A phenylalanine sits on a lysine-flanked loop of this target, a DUF4377 domain-containing protein from Bacteroidota. The site that includes it also takes in a short helix, several strands and some serine-bearing loops. The binder is a helical minibinder of 73 residues. Every structure and outcome here is computed, and none has been tested at the bench.

The target: MKKVILSLSVFSMVFLASCNNKPKEENVEGTEKEVTELPVGEAKMEAAALNYYEAILPAASSGERTIGLTLNVNGDAEMITDYNNYSPEIVEMGTWKKNDDGTTAVSLVTVGSGSSAKNEMSFKVDGDQLVYVGKEYGTEGLKLKKTEKPAPKDKELMMWVNKKKGTCAVNPPGKGTKECYQISYDKFAPKNDKDWQNFSEEIEGFKYVPGKVQQIKVVRKTRTDNMQDVSMYTYTFKEEVPAK

The starting design: MSERLKEVVKAVEEKGFTLEELKEIAGDEEKIYDLYKKIEDQLIGEGFSEYPKAGLYDLVIEALRELIKEREQ

Structure prediction before any mutation:
Amino acid sequence: MKKVILSLSVFSMVFLASCNNKPKEENVEGTEKEVTELPVGEAKMEAAALNYYEAILPAASSGERTIGLTLNVNGDAEMITDYNNYSPEIVEMGTWKKNDDGTTAVSLVTVGSGSSAKNEMSFKVDGDQLVYVGKEYGTEGLKLKKTEKPAPKDKELMMWVNKKKGTCAVNPPGKGTKECYQISYDKFAPKNDKDWQNFSEEIEGFKYVPGKVQQIKVVRKTRTDNMQDVSMYTYTFKEEVPAK
Amino acid sequence: MSERLKEVVKAVEEKGFTLEELKEIAGDEEKIYDLYKKIEDQLIGEGFSEYPKAGLYDLVIEALRELIKEREQ
């Protein structure tokens, strides 16, 4: 993995979904990345048949983190870790299955990390809880309790915006390139060029200043309009964080 | 101690900081961030592309705390 600042900010080029969105075979162009929770066509029964489990754990940088695990009936799995700060959530996606011994096995890959490394997890089922089998969560362990999955919410994010722009592909692919922002969700502005990431979305109301590194607050909203060939999110400038 | 935390502790130890330097880093968020970026680069350079890297910044903080605790015995 490269963008490990995930403890404070998430590499949130958010698109994903390549795995296993049991296709109701909707639009071909729409299936690659965009919608994991907005069913298209005949997906109604699968969307209604999911189980969600959640835990709140301590976090050294933010005080706490919320871990949510979704197990869809079609075998898809999603794990979201939110550090309850101004960084995007960490999203992992993959599959799950029930083993013969009654444990639940989950295999996940971090969305947008550039890595295909799998996070393999096993859980014992204990009533309405999934109890993690392993040592990655220390002596406290990880006990995920079944609950209702929260609806998507707007999120305030803090971004660093670089003094120079990068180059992004125009959507749909094959239509050329455009200048795009270089950003970071890190707590501090990256000191190395390699740590800036291209960000191809518009930020409504933002006044870019070439030659200046800016830190801004934006509101990320989840689209509800089901448009093709666009990100599932929109971004609106809220304020610039003053320089220190 | 989790296996991820053990790996991060080892990576921080390999930097060769004194106890006083560890305390100075642990008390300064920007120094923690700079160390975290160095640890990230080190782990990538060692070919740990299979390692899930979520939460590494928090693990660096925990590793600093563990090393300080161990050396103050």
């Amino acid at each position: 993995m490269k963008k490990v600042i995930l403890s404070l900010s998430v590499f949130s080029m958010v698109f994903l979904a390549s795995c296993n969105n049991k296709p109701k075979e909707e639009n071909v162009e729409g299936t690659e990345k965009e919608v994991t929770e907005l069913p298209v066509g005949e997906a109604k029964m699968e969307a209604a048949a999911l189980n969600y489990y959640e835990a709140i754990l301590p976090a050294a940088s933010s005080g706490e983190r919320t871990i949510g695990l979704t197990l869809n009936v079609n075998g898809d799995a999603e794990m979201i870790t939110d550090y309850n700060n101004y960084s995007p959530e960490i999203v992992e996606m993959g599959t799950w299955k029930k083993n013969d011994d009654g444990t639940t096995a989950v295999s996940l890959v971090t969305v947008g990390s550039g890595s295909s490394a799998k996070n393999e997890m096993s859980f014992k089922v204990d009533g309405d809880q999934l109890v993690y089998v392993g040592k990655e969560y220390g002596t406290e362990g990880l006990k995920l309790k079944k609950t209702e999955k929260p609806a998507p919410k707007d999120k305030e994010l803090m971004m660093w915006v670089n003094k120079k722009k990068g180059t992004c592909a125009v959507n749909p692919p094959g239509k050329g390139t455009k200048e795009c922002y270089q950003i970071s969700y890190d707590k501090f502005a990256p000191k190395n060029d390699k740590d800036w990431q291209n960000f191809s979305e518009e930020i409504e109301g933002f006044k870019y200043v070439p030659g200046k590194v800016q830190q801004i607050k934006v509101v990320r909203k989840t689209r509800t309009d089901n448009m093709q060939d666009v990100s599932m999110y929109t971004y609106t400038f809220k304020e610039e964080v003053p320089a220190k | 101690m989790s296996e991820r935390l053990k790996e991060v502790v080892k990576a921080v130890e390999e930097k060769g900081f004194t106890l006083e330097e560890l305390k100075e880093i642990a008390g300064d968020e920007e120094k923690i961030y700079d160390l975290y970026k160095k640890i990230e680069d080190q782990l990538i350079g060692e070919g740990f592309s299979e390692y899930p890297k979520a939460g590494l910044y928090d693990l660096v903080i925990e590793a600093l705390r563990e090393l300080i605790k161990e050396r103050e015995q």

In the starting model, the binder's helix 3 lays Y33 against that phenylalanine, the target's F188, while its charged side chains pair with target K187, K191, K194 and D195. On helix 4, binder D58 hydrogen-bonds to target A60 and S61. Each variant is made from the best design so far, called the parent, and edits always refer to binder residues.

## Variant 1: Y33V, D34W, E62T

Grafting Y33V, D34W and E62T onto the parent greatly loosens its predicted grip. In the parent, Y33 hydrogen-bonds to target D186 and rests on F188, D34 forms a salt bridge with target K191, and E62 only grazes target A60. Valine and tryptophan cannot reproduce that chemistry, but the variant has no reliable pose, and no single edit can be blamed.

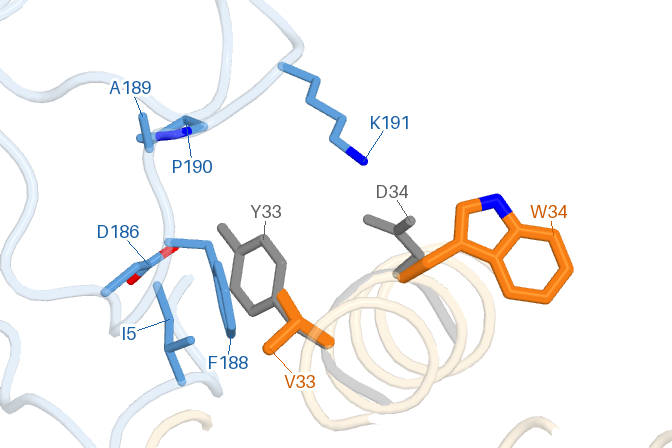
Y33V and D34W, overlaid on the parent's pose near target D186, F188 and K191, with old side chains gray, new ones orange and target residues blue. Each close-up shows one of several predicted models, with close polar atoms joined by dashes; the description keeps to bonds found in a majority of the models.

## Variant 2: Y36V

What Y36V does, basically, is reduce predicted binding. Neither side chain keeps steady contact with the target, yet the binder shifts and its K37 stops packing on target D195. Perhaps the tyrosine supports helix 3, where valine is a poor helix former.

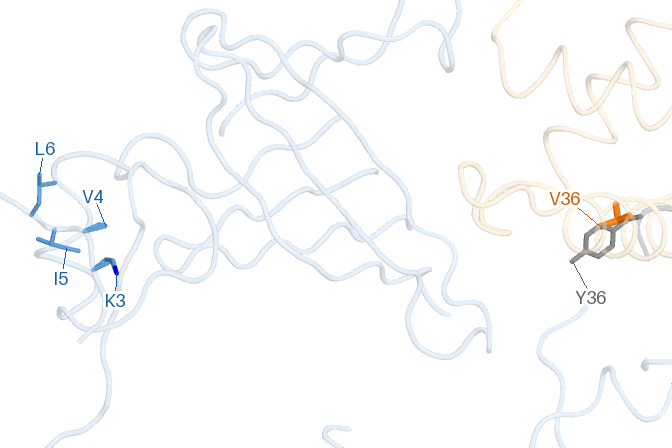
Y36V beside target K3, V4, I5 and L6.

## Variant 3: Y36R, E40A, L56F

The computed affinity of the Y36R, E40A, L56F variant comes out far behind the parent's. Alanine removes a negative charge near target D195, which looks helpful, and Y36 and L56 have no steady target contacts to lose. Still, no convincing pose emerges, and the contacts don't say why.

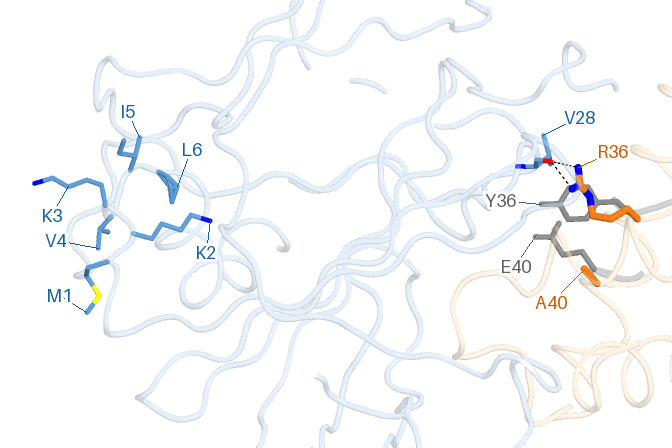
Y36R and E40A with target M1 through L6 and V28.

## Variant 4: D41E, K53R, I61D

One would expect the D41E, K53R, I61D variant to bind far more weakly than the parent. The first two edits keep their charges, though D41E lengthens the partner of target K194. I61D puts a charge where isoleucine packs on target A60 and S61. That makes it a suspect, but the edits come together and the pose is uncertain.

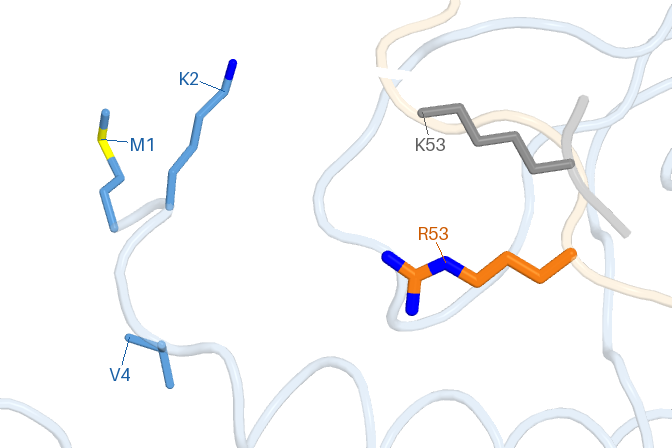
K53R near target M1, K2 and V4.

## Variant 5: K53H

Grafting K53H onto the parent leaves its modelled grip about unchanged. The lysine has no steady partner, and histidine only brushes target D186. A shift gives binder Y33 a hydrogen bond to the backbone of target F188 but brings binder D41 near the like-charged D195, so gains and costs may cancel.

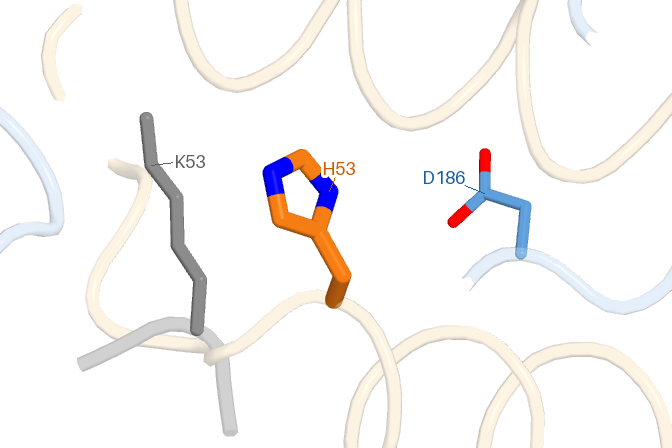
K53H near target D186, with the parent laid onto the new pose.

## Variant 6: Y33F, Y36S, I44V

Together, Y33F, Y36S and I44V sharply reduce predicted binding. Phenylalanine keeps the ring that meets target F188 but lacks the hydroxyl for D186. The other two positions have no steady target contact, though Y36 has already proved sensitive. With no settled pose, the hydroxyl's share of the loss is unknown.

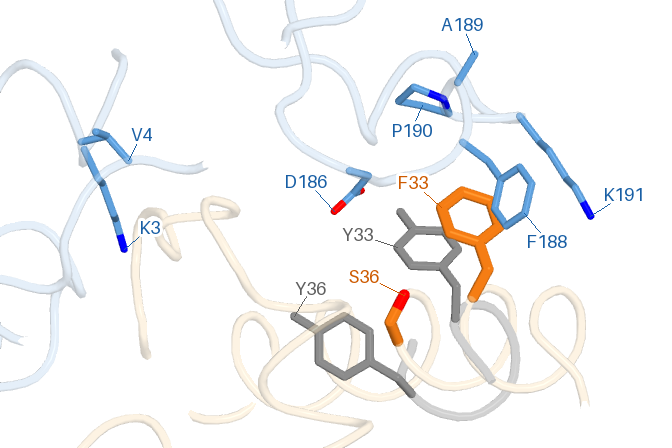
Y33F and Y36S with target K3, V4, D186 and F188.

## Variant 7: E50D

The predicted affinity of the E50D variant comes out about even with the parent's. Glutamate grazes target A117, and after a shift aspartate grazes S115 as well. Such light contact seems indifferent to the acid's length.

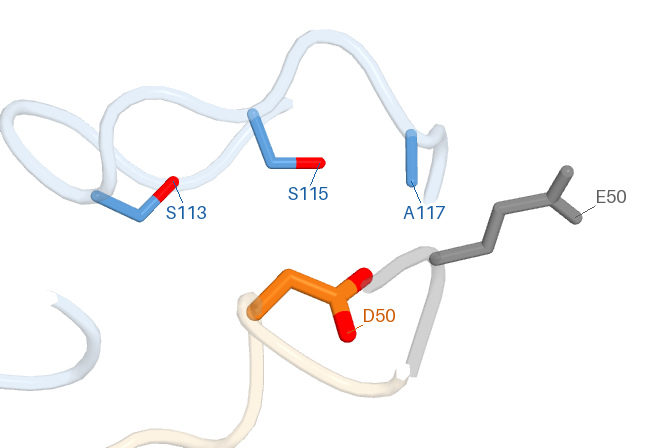
E50D near target S113, S115 and A117, with the parent laid onto the new pose.

## Variant 8: G55H

One would expect the G55H variant to bind more tightly than the parent. Glycine hardly reaches target Y83 and I90, whereas histidine packs against both, adds T81 and hydrogen-bonds to Y83. A flat, polar ring seems well suited to this partly greasy, partly polar patch, and replacing glycine may also steady helix 4. As the pose adjusts, binder P52 meets target T110 and binder R65 meets target A60. This variant becomes the parent.

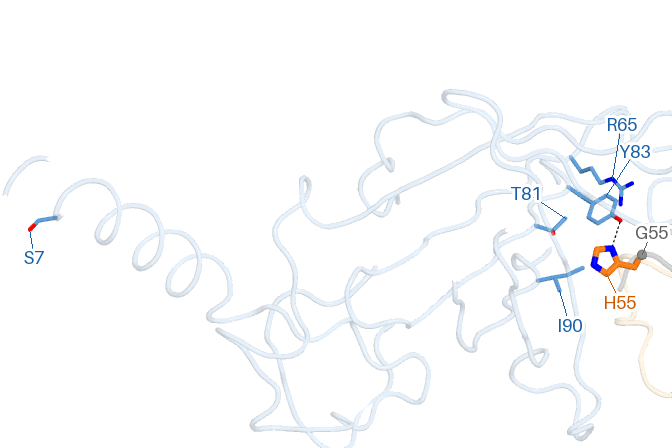
G55H among target R65, T81, Y83 and I90.

## Variant 9: E3D, H55N, I61V

Grafting E3D, H55N and I61V onto the parent loosens its predicted grip. Asparagine still touches target Y83 but gives up the hydrogen bond and the packing on T81 and I90. Valine keeps isoleucine's partners, and position 3 stays marginal. Losing the ring is the likeliest cause, though it isn't isolated.

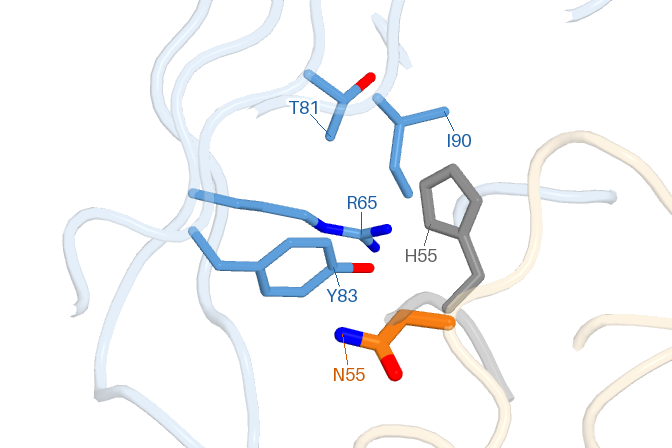
H55N among target R65, T81, Y83 and I90.

## Variant 10: S49Y

What S49Y does is leave computed binding roughly as it was. Serine skims target S115 in this parent, while tyrosine lies against G114 and S115. This small, polar stretch of loop probably offers a ring little to bury itself in.

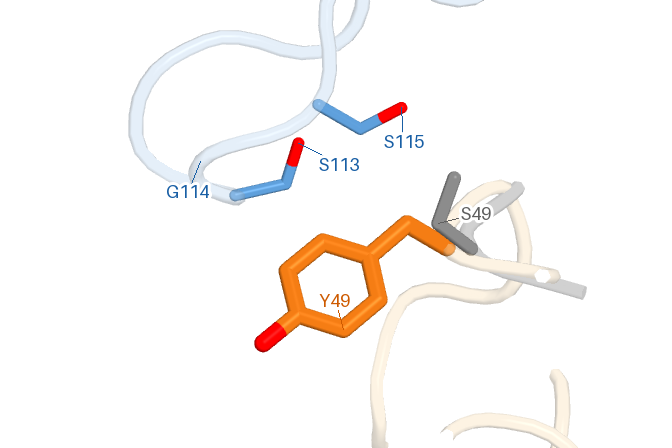
S49Y beside target S113, G114 and S115.

## Variant 11: R4H, E30K, Y33R

The modelled affinity of the R4H, E30K, Y33R variant comes out far behind the parent's. The edits remove the arginine paired with target E136, reverse the charge facing target K191, and take the ring off target F188. Positive charges beside a lysine-rich loop may be repelled, but without a dependable pose the effects can't be separated.

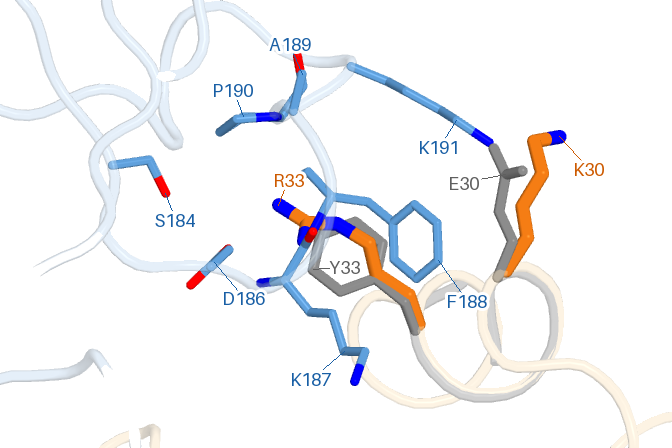
Y33R and E30K, overlaid on the parent's pose near target D186, K187, F188 and K191.

## Variant 12: R4K, E29D, K37V

One would expect the R4K, E29D, K37V variant to bind more tightly than the parent. The edited positions don't explain it. D29 keeps glutamate's packing and its salt bridge to target K187, while K4 loses the bridge to target E136 and V37 loses those to D186 and D195.

Elsewhere, binder K53 takes up the pairing with target D186 and binder E50 settles on target S113 and S115, although binder E30 lets go of target K191. The gain may lie in this rearrangement, with no one edit earning the credit. All three carry forward in the new parent.

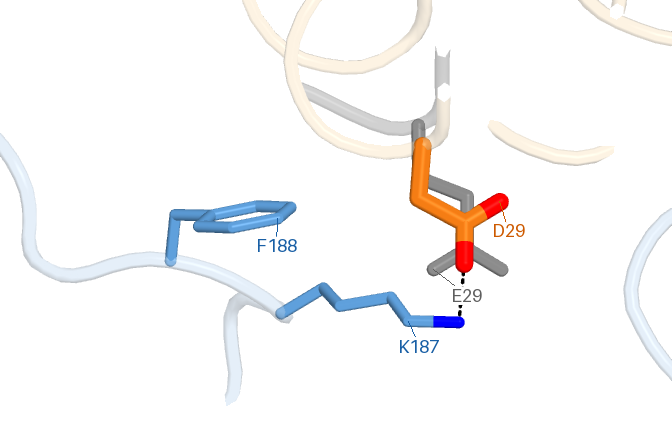
E29D beside target K187 and F188.

## Variant 13: E50D

Grafting E50D onto this parent leaves its predicted grip essentially unchanged. Position 50 now packs on target S113 and S115, and the shorter acid keeps that arrangement.

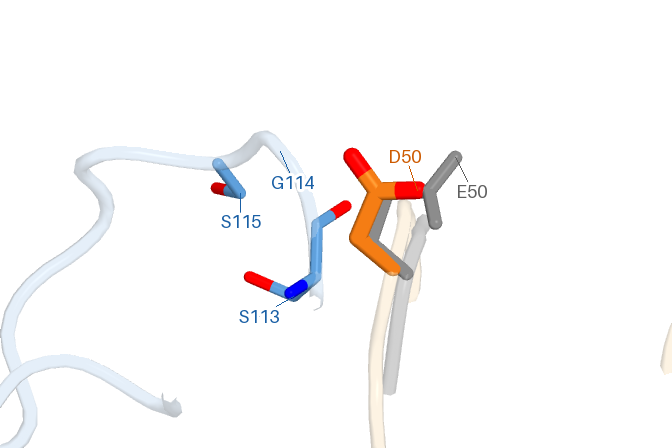
E50D beside target S113, G114 and S115.

## Variant 14: I25A, F48M, H55R

What I25A, F48M and H55R do together is reduce predicted binding. Arginine gains a salt bridge with target E136, but abandons the T81, Y83 and I90 patch and sits near the target's own positive R65. That looks a poor trade, although the other two edits, neither in steady contact with the target, could disturb the binder's fold.

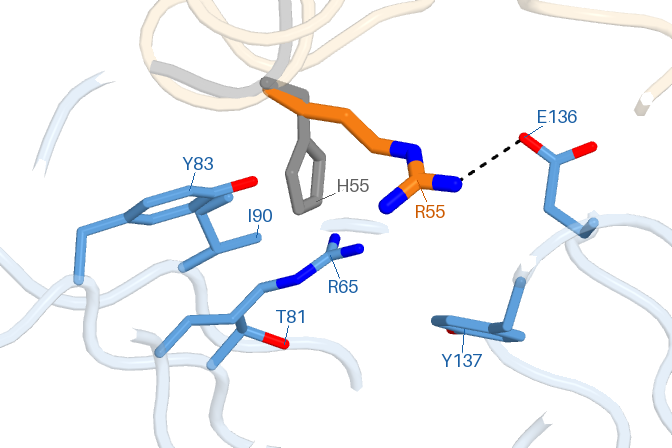
H55R among target R65, T81, Y83, I90 and E136.

## Variant 15: Y33V

The computed affinity of the Y33V variant comes out far behind the parent's. Valine still touches target F188 but cannot hydrogen-bond to D186 or the F188 backbone. The binder shifts, and its D41 parts from target K194. This lone edit suggests that the tyrosine anchors helix 3, and that a small greasy side chain is no substitute.

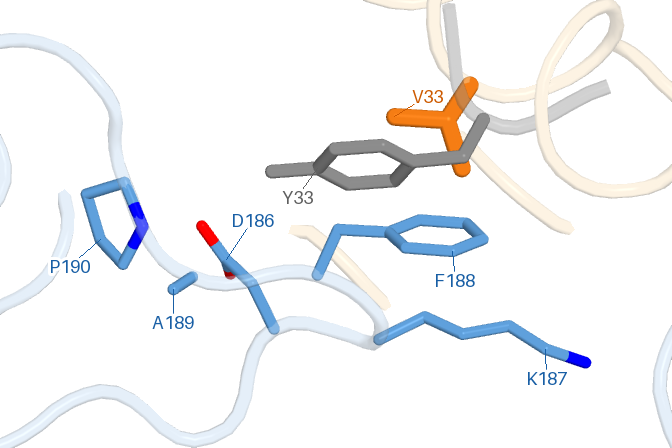
Y33V beside target D186, K187 and F188.

## Variant 16: K53P, D58E, E62P

One would expect the K53P, D58E, E62P variant to bind far more weakly than the parent. K53P removes the partner of target D186, and D58E lengthens a side chain closely hydrogen-bonded to target A60 and S61. The prolines may also break helix 4. No trustworthy pose is left to tell these causes apart.

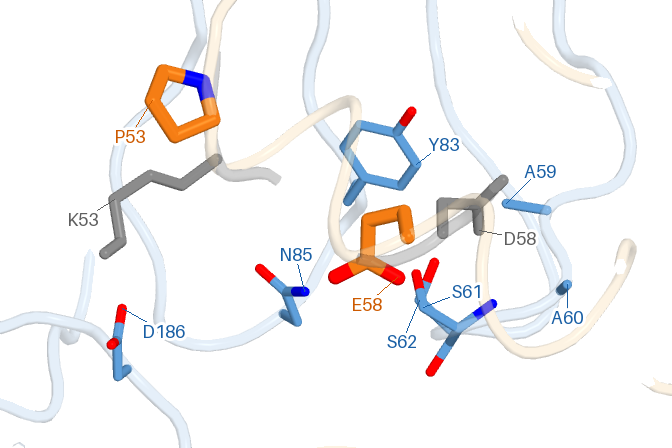
D58E and K53P, overlaid on the parent's pose near target A60, S61, Y83 and D186.

## Variant 17: E50I

Grafting E50I onto the parent loosens its modelled grip. Isoleucine fails to keep the contacts with target S113 and S115, and the shifted binder's R65 leaves target A60. Since aspartate is tolerated here, the serine loop seems to prefer a polar or acidic neighbor.

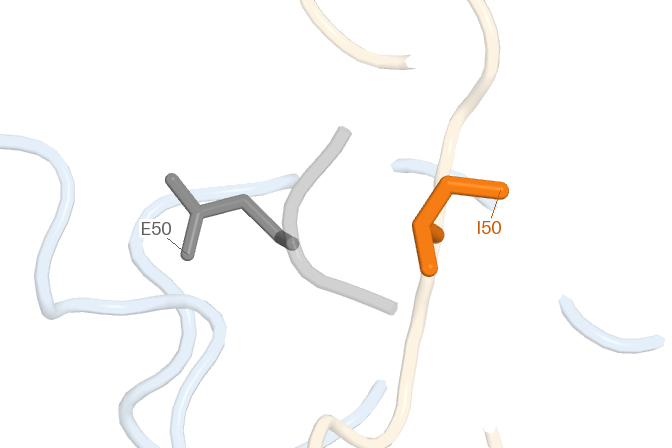
E50I with the parent laid onto the new pose and no target residue close enough to draw.

## What this target wants

The best design is variant 12, carrying R4K, E29D, K37V and G55H. It is predicted to bind far better than the start, with a confidently modelled interface.

Its sequence: MSEKLKEVVKAVEEKGFTLEELKEIAGDDEKIYDLYVKIEDQLIGEGFSEYPKAHLYDLVIEALRELIKEREQ

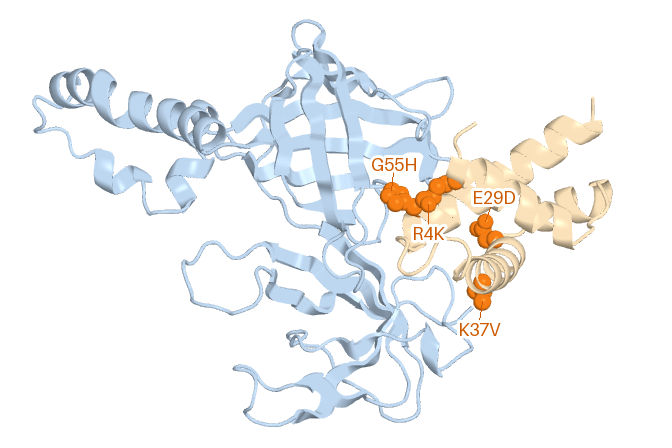
The final complex, with the target pale blue, the binder pale orange and side chains that differ from the start as orange spheres.

The predictions favor two anchors, each a ring that can also hydrogen-bond: binder Y33 against target D186 and F188, and binder H55 against target T81, Y83 and I90. Around them, the favored design places acids at binder positions 29, 34 and 41 for target K187, K191 and K194, and a lysine at 53 for D186. Binder Y57, D58, I61 and R65 hold the target's A60 and S61 loop. These supporting roles rest mostly on modelled contacts rather than isolated edits. At binder position 50, either acid serves.

The predictions disfavor valine at 33 and isoleucine at 50 and, less certainly, asparagine or arginine at 55 and prolines in helix 4. They also favor keeping binder Y36, even though it makes no steady contact with the target.